# Mapping a Two-Helix Minibinder onto a Methionine-Rich Helical Surface

## The target and the starting design

The target is a DUF2383 domain-containing protein from the Terrabacteria group; the sequence below may cover only one of its domains. The binder is a 64-residue minibinder that meets it with two helices.

Target sequence: MKENINVLDEINKGACMGIDAISYIIDKVKDKKFKKLLERQSSEYKKISEDINEIYSKYNSDDEPHETNKMEKTMTWFGIEMRTMTDDSDAKISELLFKGTNMGILEGRRILNDKKMDKEVEEIVDTYVKVQEKNIEDLKKYL

Starting binder sequence: SLRKRLKEVIKKIYDVFDQMMIIAEEGDDEETFEKLLKEMQKLFQEARKLVKKIKEEEEEEEKQ

The predicted pose of the binder on its target:
Amino acid sequence: MKENINVLDEINKGACMGIDAISYIIDKVKDKKFKKLLERQSSEYKKISEDINEIYSKYNSDDEPHETNKMEKTMTWFGIEMRTMTDDSDAKISELLFKGTNMGILEGRRILNDKKMDKEVEEIVDTYVKVQEKNIEDLKKYL
Amino acid sequence: SLRKRLKEVIKKIYDVFDQMMIIAEEGDDEETFEKLLKEMQKLFQEARKLVKKIKEEEEEEEKQ
Repeated sequence: MKENINVLDEINKGACMGIDAISYIIDKVKDKKFKKLLERQSSEYKKISEDINEIYSKYNSDDEPHETNKMEKTMTWFGIEMRTMTDDSDAKISELLFKGTNMGILEGRRILNDKKMDKEVEEIVDTYVKVQEKNIEDLKKYL
Repeated sequence: SLRKRLKEVIKKIYDVFDQMMIIAEEGDDEETFEKLLKEMQKLFQEARKLVKKIKEEEEEEEKQ
């Protein structure tokens, strides 16, 4: 029971971090197709969070899934601004998102390997990893 | 020099960031946080203008 809650919270925070990063960087993107790609990636993360919210109360009826807090959002925003100060090219943007997406894959794979979870929770984590793996391949095109 | 000005702006950026992190951790002073965020945005805009000018000067020097 608590393991399922912890997994759902970890994945929801990961999806939220992806949404945050894209929201802070998308207006810097110059290529129209790249911008549309990032909008689709943000929507994919939002869908994962929606799926988590649909089942979350089964595991924790008194709370909401964990999201990124103000400190985490500030650190993400600041990091993006600093790293794009001297180079805000689409290639640099893709590189930054690539690194974050890869970290999400590693975290999702560790969860699948190491934790016991209900099948419906496992399916969300598996979807998250597969979405991230597709996203990394799409980002390669803009490196 | 433009590079000295940029270093000063970057120092201010880090100073404001430290203040923002303290306020964000405490979580109860939204007005101050928003004020610091606006100041930070202005500092980054200034920094980007300086970076652009430095690049333009370096490009002009290479043509000579």

Structures and binding effects alike are computed here; none has been measured.

The modelled surface is mostly helical and largely hydrophobic. Target residues Phe78, Met82 and Met85 form one greasy stretch, Met71, Thr74 and Met75 another, and Trp77 offers a broad aromatic face. Lys70 and Glu81 add opposite charges.

In the binder's first helix, Ile10 contacts target Met85, Ile13 contacts Phe78, Tyr14 contacts Phe78 and Met82, and Phe17 contacts Thr74 and Phe78. Further along, Met21, Ala24 and Glu25 cover the region around target Met71. In the second helix, binder Glu30 forms a salt bridge with target Lys70, beside Phe33. Leu37, Met40 and Gln41 lie against Trp77, while Phe44 reaches from Trp77 to Met85. Ala47 also touches Met85. Binder Arg48 pairs with target Glu81, although Lys28, of like charge, is close by. Val51 and Lys55 meet Thr86 at the edge.

Each trial below mutates the working design, meaning the best design so far.

## 1. F17Y and F33Q

The first trial changes two aromatic residues of the binder. Phe17 packs against target Thr74 and Phe78, and Phe33 lies on Lys70. The pair is predicted to be harmless, with no clear gain, so the starting design remains the working design. Tyr17 keeps Phe78 and exchanges Thr74 for Met75, while Gln33 hardly reaches Lys70. Tyrosine's retained aromatic ring probably helps to preserve the packing.

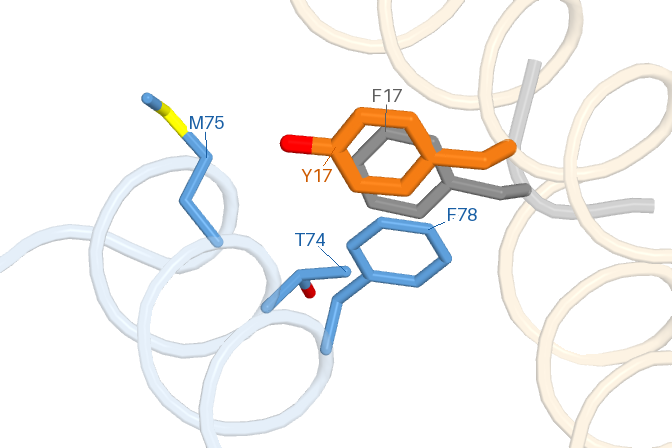
Close-up of F17Y with target residues Thr74, Met75 and Phe78; the old side chain is gray, the new one orange and the target's residues blue. The close-ups each come from a single predicted structure, whose polar contacts are dashed; the text follows the consensus of the predictions, so the two can differ.

## 2. E25L and F33E

Here binder Glu25, which touches target Met71, becomes leucine, and Phe33, which covers Lys70, becomes glutamate. The double mutant is predicted to bind worse, and the working design stays unchanged. Glu33 does form a salt bridge with Lys70, but binder Glu30 loses its own. The new charge therefore seems to replace an existing attraction rather than add one. Leu25 makes only slight contact with Met71.

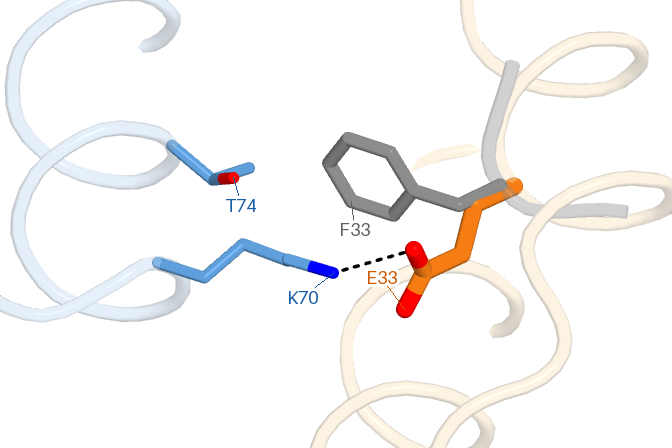
Close-up of F33E with target residues Lys70 and Thr74.

## 3. F17Y and A47R

F17Y returns, now with a mutation at binder Ala47, a small residue resting on target Met85. In silico, this version underperforms the working design, which is kept. The binder shifts: Tyr17 now meets Met75, Phe78, Gly79 and Met82, and Arg47 packs on Met85 while its side chain hydrogen-bonds to that residue's backbone. Yet Ile13 and Tyr14 of the binder both lose Phe78. Arginine's bulk may contribute to the shift, though the trial cannot separate the two mutations.

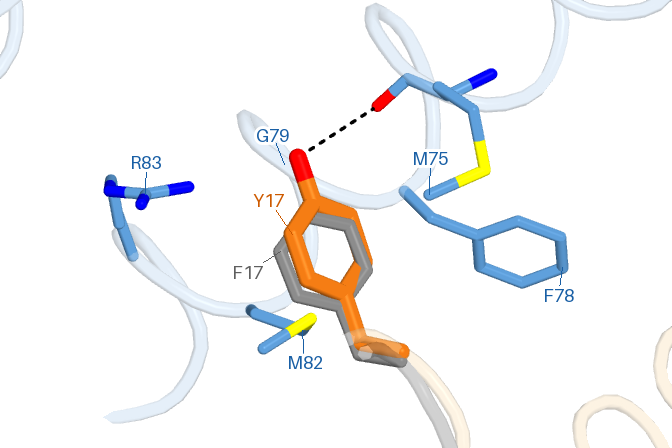
Close-up of F17Y, with the old binder laid onto the new pose, showing target residues Met75, Phe78, Gly79, Met82 and Arg83.

## 4. Y14M and E25I

Binder Tyr14 spans target Phe78 and Met82, and Glu25 sits on Met71; they become methionine and isoleucine. Predicted affinity is lower, and neither mutation is carried forward. Met14 holds Phe78 but gives up Met82, whereas Ile25 still packs on Met71. The loss of an aromatic ring at position 14 is a plausible cause, but not an isolated one.

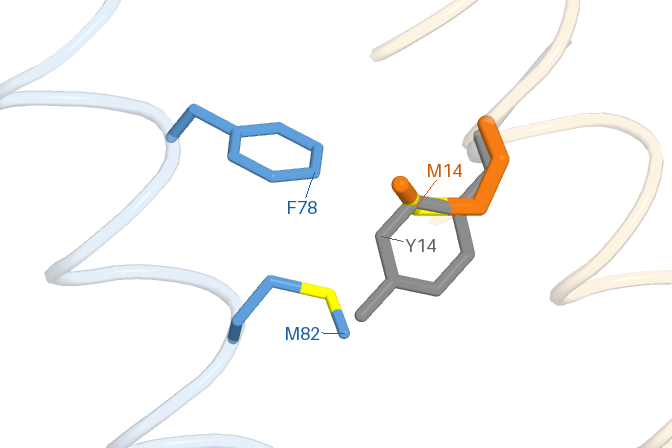
Close-up of Y14M with target residues Phe78 and Met82.

## 5. E25K and F44H

Glu25 of the binder touches target Met71, and Phe44 has the broadest contact of all, across Trp77, Phe78, Glu81, Met82 and Met85. Replacing them with lysine and histidine is predicted to make no clear difference, and the working design stands. Lys25 has no steady contact. His44 keeps Phe78 and Met85 and hydrogen-bonds to Glu81, in a shifted pose where binder Ile10 loses Met85. The polar contact may offset some of the lost packing.

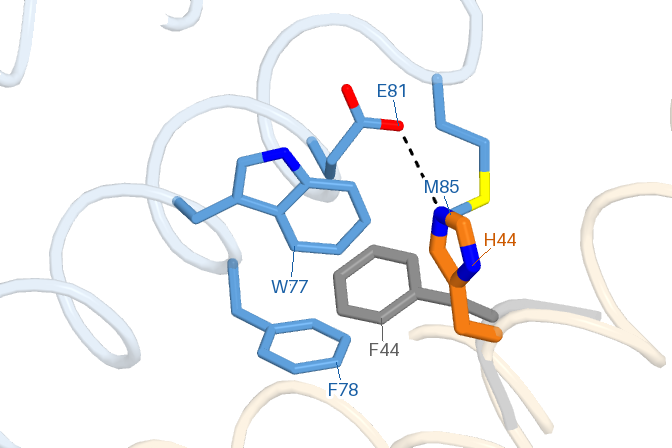
Close-up of F44H, with the old binder laid onto the new pose, showing target residues Trp77, Phe78, Glu81 and Met85.

## 6. E25W and F44R

The same two binder positions are tested again, with tryptophan replacing the glutamate on target Met71 and arginine replacing the broadly packed Phe44. This pair also looks harmless in the prediction, without improving on the working design. Trp25 finds no steady partner. Arg44 packs on Trp77, Glu81 and Met85 and forms a salt bridge with Glu81, again in a shifted pose. Opposite charges at this spot may compensate for the smaller hydrophobic contact.

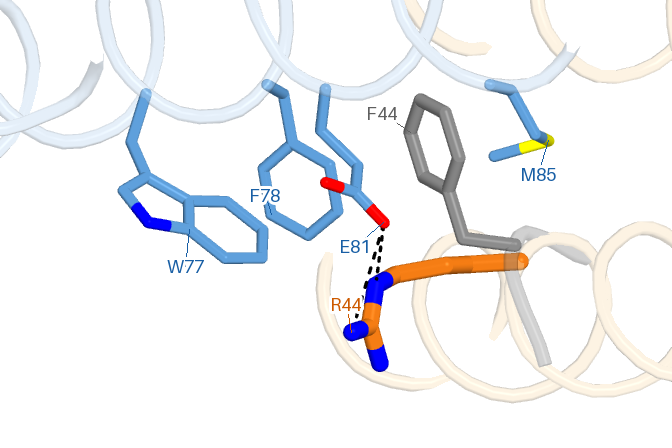
Close-up of F44R, with the old binder laid onto the new pose, showing target residues Trp77, Phe78, Glu81 and Met85.

## 7. I10L and L37H

Binder Ile10 packs on target Met85, and Leu37 packs on Trp77. Their replacements, leucine and histidine, are together predicted to be helpful, and this double mutant becomes the working design. Both new residues keep the old contacts. Elsewhere, binder Phe17 gains Met75 and Val51 gains Met85, while Arg48 loses a hydrogen bond to Thr84. Histidine's aromatic ring may suit Trp77, but the gain cannot be assigned to either mutation alone.

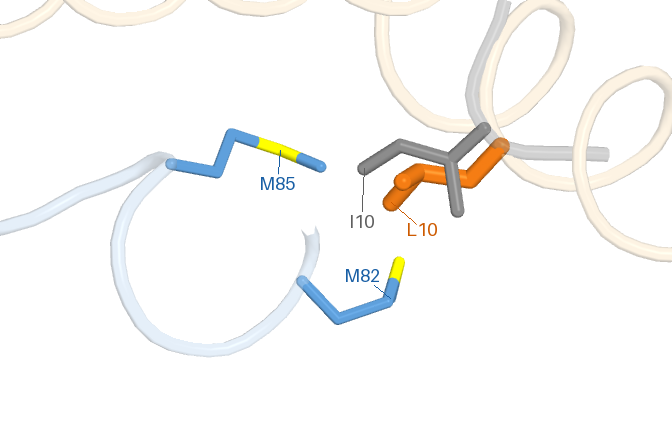
Close-up of I10L with target residues Met82 and Met85.

## 8. F33W and H37L

This trial enlarges binder Phe33, which lies on target Lys70, and returns His37, now on Trp77, to the original leucine. The result is predicted to bind worse, so His37 and Phe33 both stay. Trp33 even adds Thr74 to its contact with Lys70, and Leu37 still packs on Trp77. Losing histidine's aromatic ring is a possible reason, in line with the previous trial, but F33W may share the blame.

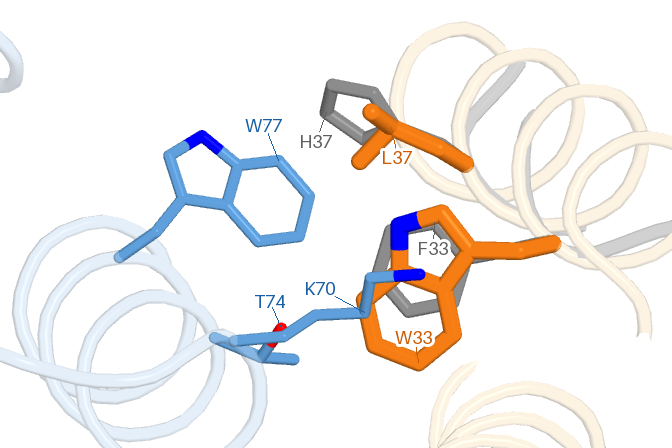
Close-up of F33W and H37L with target residues Lys70, Thr74 and Trp77.

## 9. F17M and F44Y

Two central binder aromatics change. Phe17 contacts target Thr74, Met75 and Phe78, and Phe44 spans Trp77 to Met85. The prediction is strongly harmful, and the working design is retained. Met17 keeps only Met75. Tyr44 loses Met82 but holds its other partners and hydrogen-bonds to Glu81. The pose shifts, and binder Leu10 loses Met85. The missing aromatic ring at position 17 is the more visible deficit, though the pair is not separated.

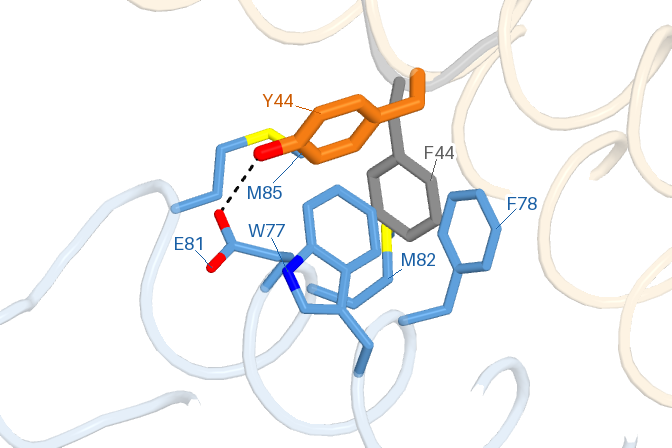
Close-up of F44Y, with the old binder laid onto the new pose, showing target residues Trp77, Phe78, Glu81, Met82 and Met85.

## 10. M40A and K49R

Binder Met40 packs on target Trp77 and Phe78, while Lys49 has no steady contact. Trimming the first to alanine and changing the second to arginine gives a higher predicted affinity, and both mutations enter the working design. Ala40 keeps Trp77 and releases Phe78; Arg49 remains without a steady contact. Binder Met20 now reaches Trp77 as well, perhaps because the smaller residue leaves it room.

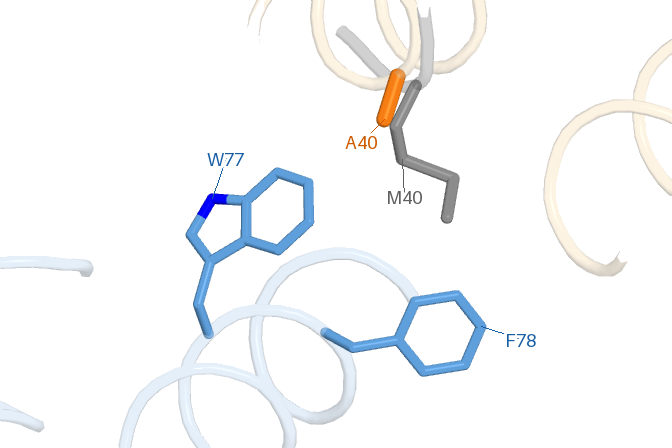
Close-up of M40A with target residues Trp77 and Phe78.

## 11. F17Y and Q41K

Phe17 of the binder, on target Thr74, Met75 and Phe78, becomes tyrosine once more, and Gln41, at the margin of Trp77, becomes lysine. Predicted affinity is lower, and the working design does not change. Lys41 packs on Trp77, and Tyr17 gains Met82 but loses Thr74. Meanwhile, binder Met20 leaves both Thr74 and Trp77, and Tyr14 leaves Phe78. Tyrosine's added polarity may fit this hydrophobic setting less well, though F17Y was harmless beside F33Q.

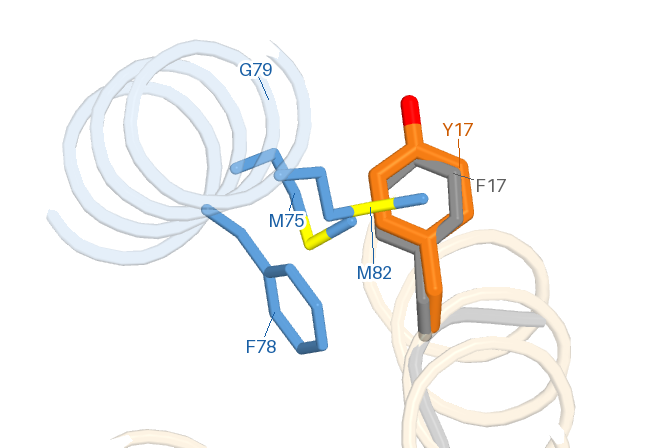
Close-up of F17Y, with the old binder laid onto the new pose, showing target residues Met75, Phe78, Gly79 and Met82.

## 12. Y14W and A47G

Binder Tyr14 rests on target Phe78 and Met82, and Ala47 on Met85. With tryptophan and glycine in their places, the design is predicted to bind far worse, and it is set aside. Trp14 keeps only Met82, and Gly47 has little hold on Met85. The pose shifts, costing Leu10 its Met85 contact and both Phe17 and Met20 their Thr74 contacts. Glycine's lack of a side chain may contribute, but Y14W is a second suspect.

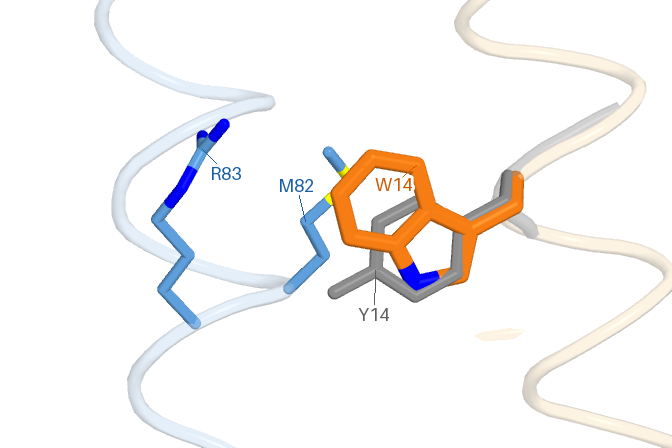
Close-up of Y14W, with the old binder laid onto the new pose, showing target residues Met82 and Arg83.

## 13. K42A and A47G

A47G is tried again, removing the binder methyl group that touches target Met85, this time beside K42A at a position with no steady contact. The outcome is again a large predicted loss, and Ala47 is kept. Ala42 gains no contact, Gly47 scarcely touches Met85, and the pose shifts away from several Phe78 and Thr74 contacts. Since Lys42 had no steady target contact to lose, the missing methyl at position 47 is the likelier cause.

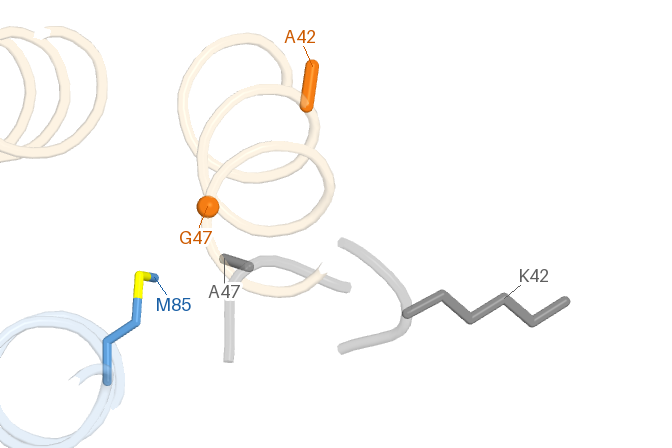
Close-up of A47G and K42A with target residue Met85.

## 14. Y14W and F17Y

Two neighboring contact residues of the first helix change together: Tyr14, on target Phe78 and Met82, and Phe17, on Thr74, Met75 and Phe78. In silico, the pair underperforms by a wide margin, and the working design holds. Trp14 retains just Met82, while Tyr17 swaps Thr74 for Met82. In the shifted pose, binder Leu10 loses Met85 and Met20 loses Thr74 and Trp77. Changing size and polarity side by side may disturb the packing, but neither mutation can be singled out.

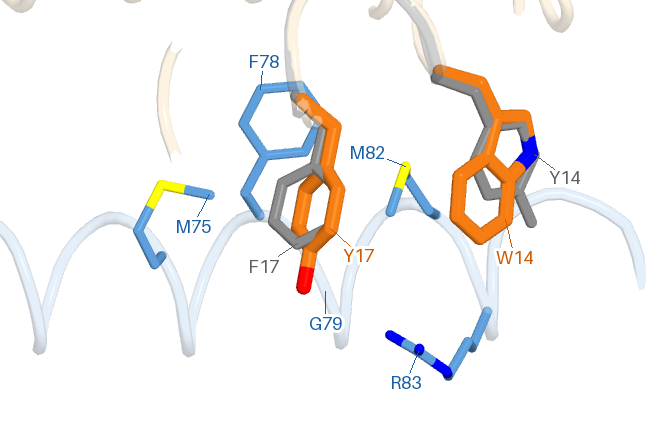
Close-up of F17Y and Y14W, with the old binder laid onto the new pose, showing target residues Met75, Phe78, Gly79, Met82 and Arg83.

## 15. I13G and E30V

Binder Ile13 packs on target Phe78, and Glu30 holds a salt bridge with Lys70. Glycine and valine replace them. The change is predicted to be severely harmful, and the working design is unaffected. Gly13 has no steady contact, and Val30 packs on Met71 instead of pairing with Lys70. Tyr14 also loses Phe78 as the pose shifts. A hydrophobic side chain and a charge pair disappear together, so their separate costs remain unknown.

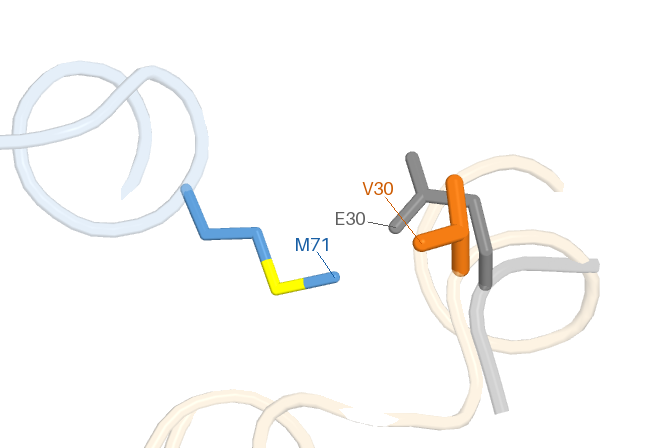
Close-up of E30V, with the old binder laid onto the new pose, showing target residue Met71.

## 16. E25L and R48I

Glu25 of the binder touches target Met71. Arg48 pairs with Glu81 and packs on Met85, despite Lys28 nearby. Changing them to leucine and isoleucine brings a much lower predicted affinity, and both original residues remain. Leu25 has no steady contact; Ile48 preserves only the packing on Met85. Binder Met20 also loses Trp77. The lost attraction to Glu81 is a likely contributor, though E25L is not ruled out.

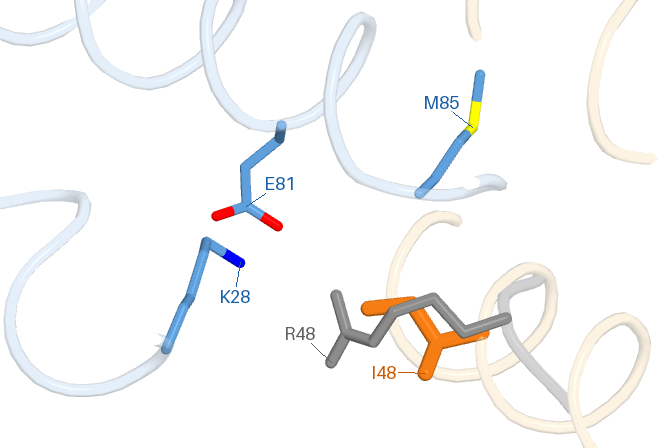
Close-up of R48I with target residues Lys28, Glu81 and Met85.

## 17. R5Q and Y14W

Y14W appears here with R5Q, a mutation at a binder position that has no steady target contact. Tyr14 again starts on target Phe78 and Met82. The pair is predicted to be harmless but no better, so the working design carries on as before. Gln5 stays without a steady contact, and Trp14 keeps both partners, plausibly because it too is aromatic. Y14W therefore need not be damaging, which makes it a less convincing sole cause of the losses in trials 12 and 14.

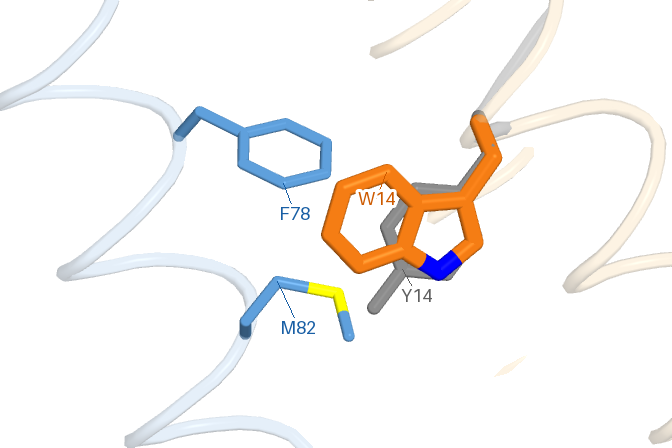
Close-up of Y14W with target residues Phe78 and Met82.

## 18. Y14R and E25R

Arginine now replaces both binder Tyr14, on target Phe78 and Met82, and Glu25, on Met71. The design is predicted to bind worse, and the working design keeps its tyrosine and glutamate. Arg14 holds Met82 but not Phe78, and Arg25 has no steady contact. The pose shifts, with Phe17 and Met20 both losing Thr74. A positive charge is probably a poor match for the hydrophobic surface facing position 14.

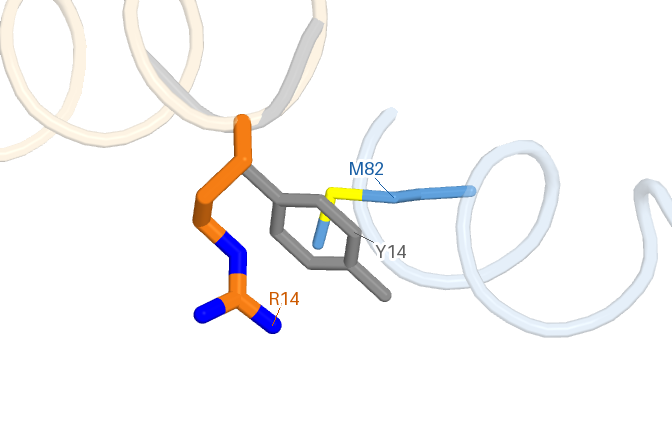
Close-up of Y14R, with the old binder laid onto the new pose, showing target residue Met82.

## 19. M21L and A24S

The last trial concerns binder Met21, which packs on target Met71, Thr74 and Met75, and Ala24, which packs on Lys70 and Met71. With leucine and serine, the predicted affinity falls, and neither mutation is adopted. Leu21 retains only Thr74, and Ser24 only Lys70. Reduced hydrophobic contact with the two methionines offers a reasonable explanation, without showing which mutation matters more.

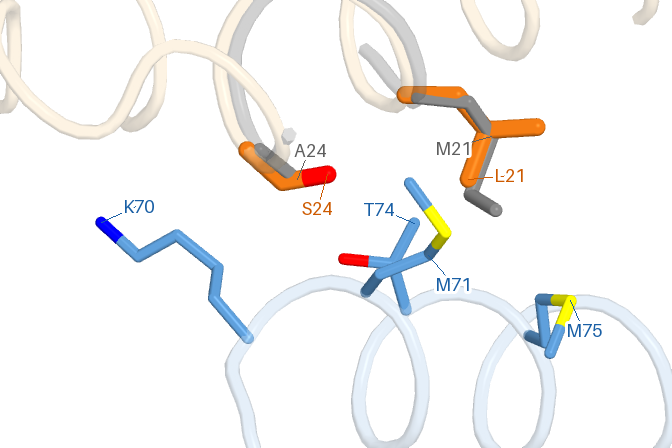
Close-up of M21L and A24S with target residues Lys70, Met71, Thr74 and Met75.

## The final design

The best design overall is the one formed in trial 10. It carries I10L, L37H, M40A and K49R, and is predicted to bind better than the starting design.

Final binder sequence: SLRKRLKEVLKKIYDVFDQMMIIAEEGDDEETFEKLHKEAQKLFQEARRLVKKIKEEEEEEEKQ

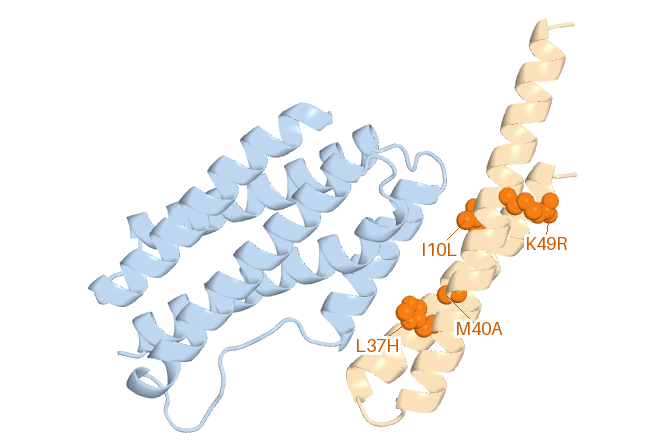
The whole final complex, with the target pale blue, the binder pale orange and the side chains that differ from the start shown as orange spheres.

## What this target wants from a binder

The predictions favor a hydrophobic first helix. Leucine at position 10 serves target Met85, and isoleucine at 13 serves Phe78. Position 14 favors an aromatic residue across Phe78 and Met82: tyrosine is kept and tryptophan can be tolerated, while methionine and arginine appear only in weaker pairs. Phenylalanine remains the safest choice at 17. Tyrosine there is harmless in one pairing but accompanies losses in three others, and methionine accompanies a large one. Met21 and Ala24 together suit the surface around Met71.

On the second helix, histidine at 37 is favored against Trp77, since it arrives with a gain and its removal accompanies a loss. Alanine at 40 also arrives with a gain, perhaps by letting Met20 share Trp77. Position 44 is more permissive than its many contacts suggest: histidine and arginine are both tolerated in the starting background, each making a polar contact with Glu81. Alanine at 47 has the clearest support. Glycine twice accompanies a large predicted loss, and arginine also appears in a weaker design.

Charge is best placed where the target offers its opposite. Glu30 suits Lys70 and Arg48 suits Glu81, although each was replaced only alongside another residue. A second acid at position 33 brings no evident benefit. Position 25 seems to matter less: lysine and tryptophan both lose contact with Met71 there in pairs predicted to be harmless.

The predictions therefore advise against glycine at contact positions 13 and 47, charge at position 14, and giving up the salt bridges to Lys70 or Glu81. They also caution against counting contacts alone, because several weaker designs gain new ones while losing the original arrangement.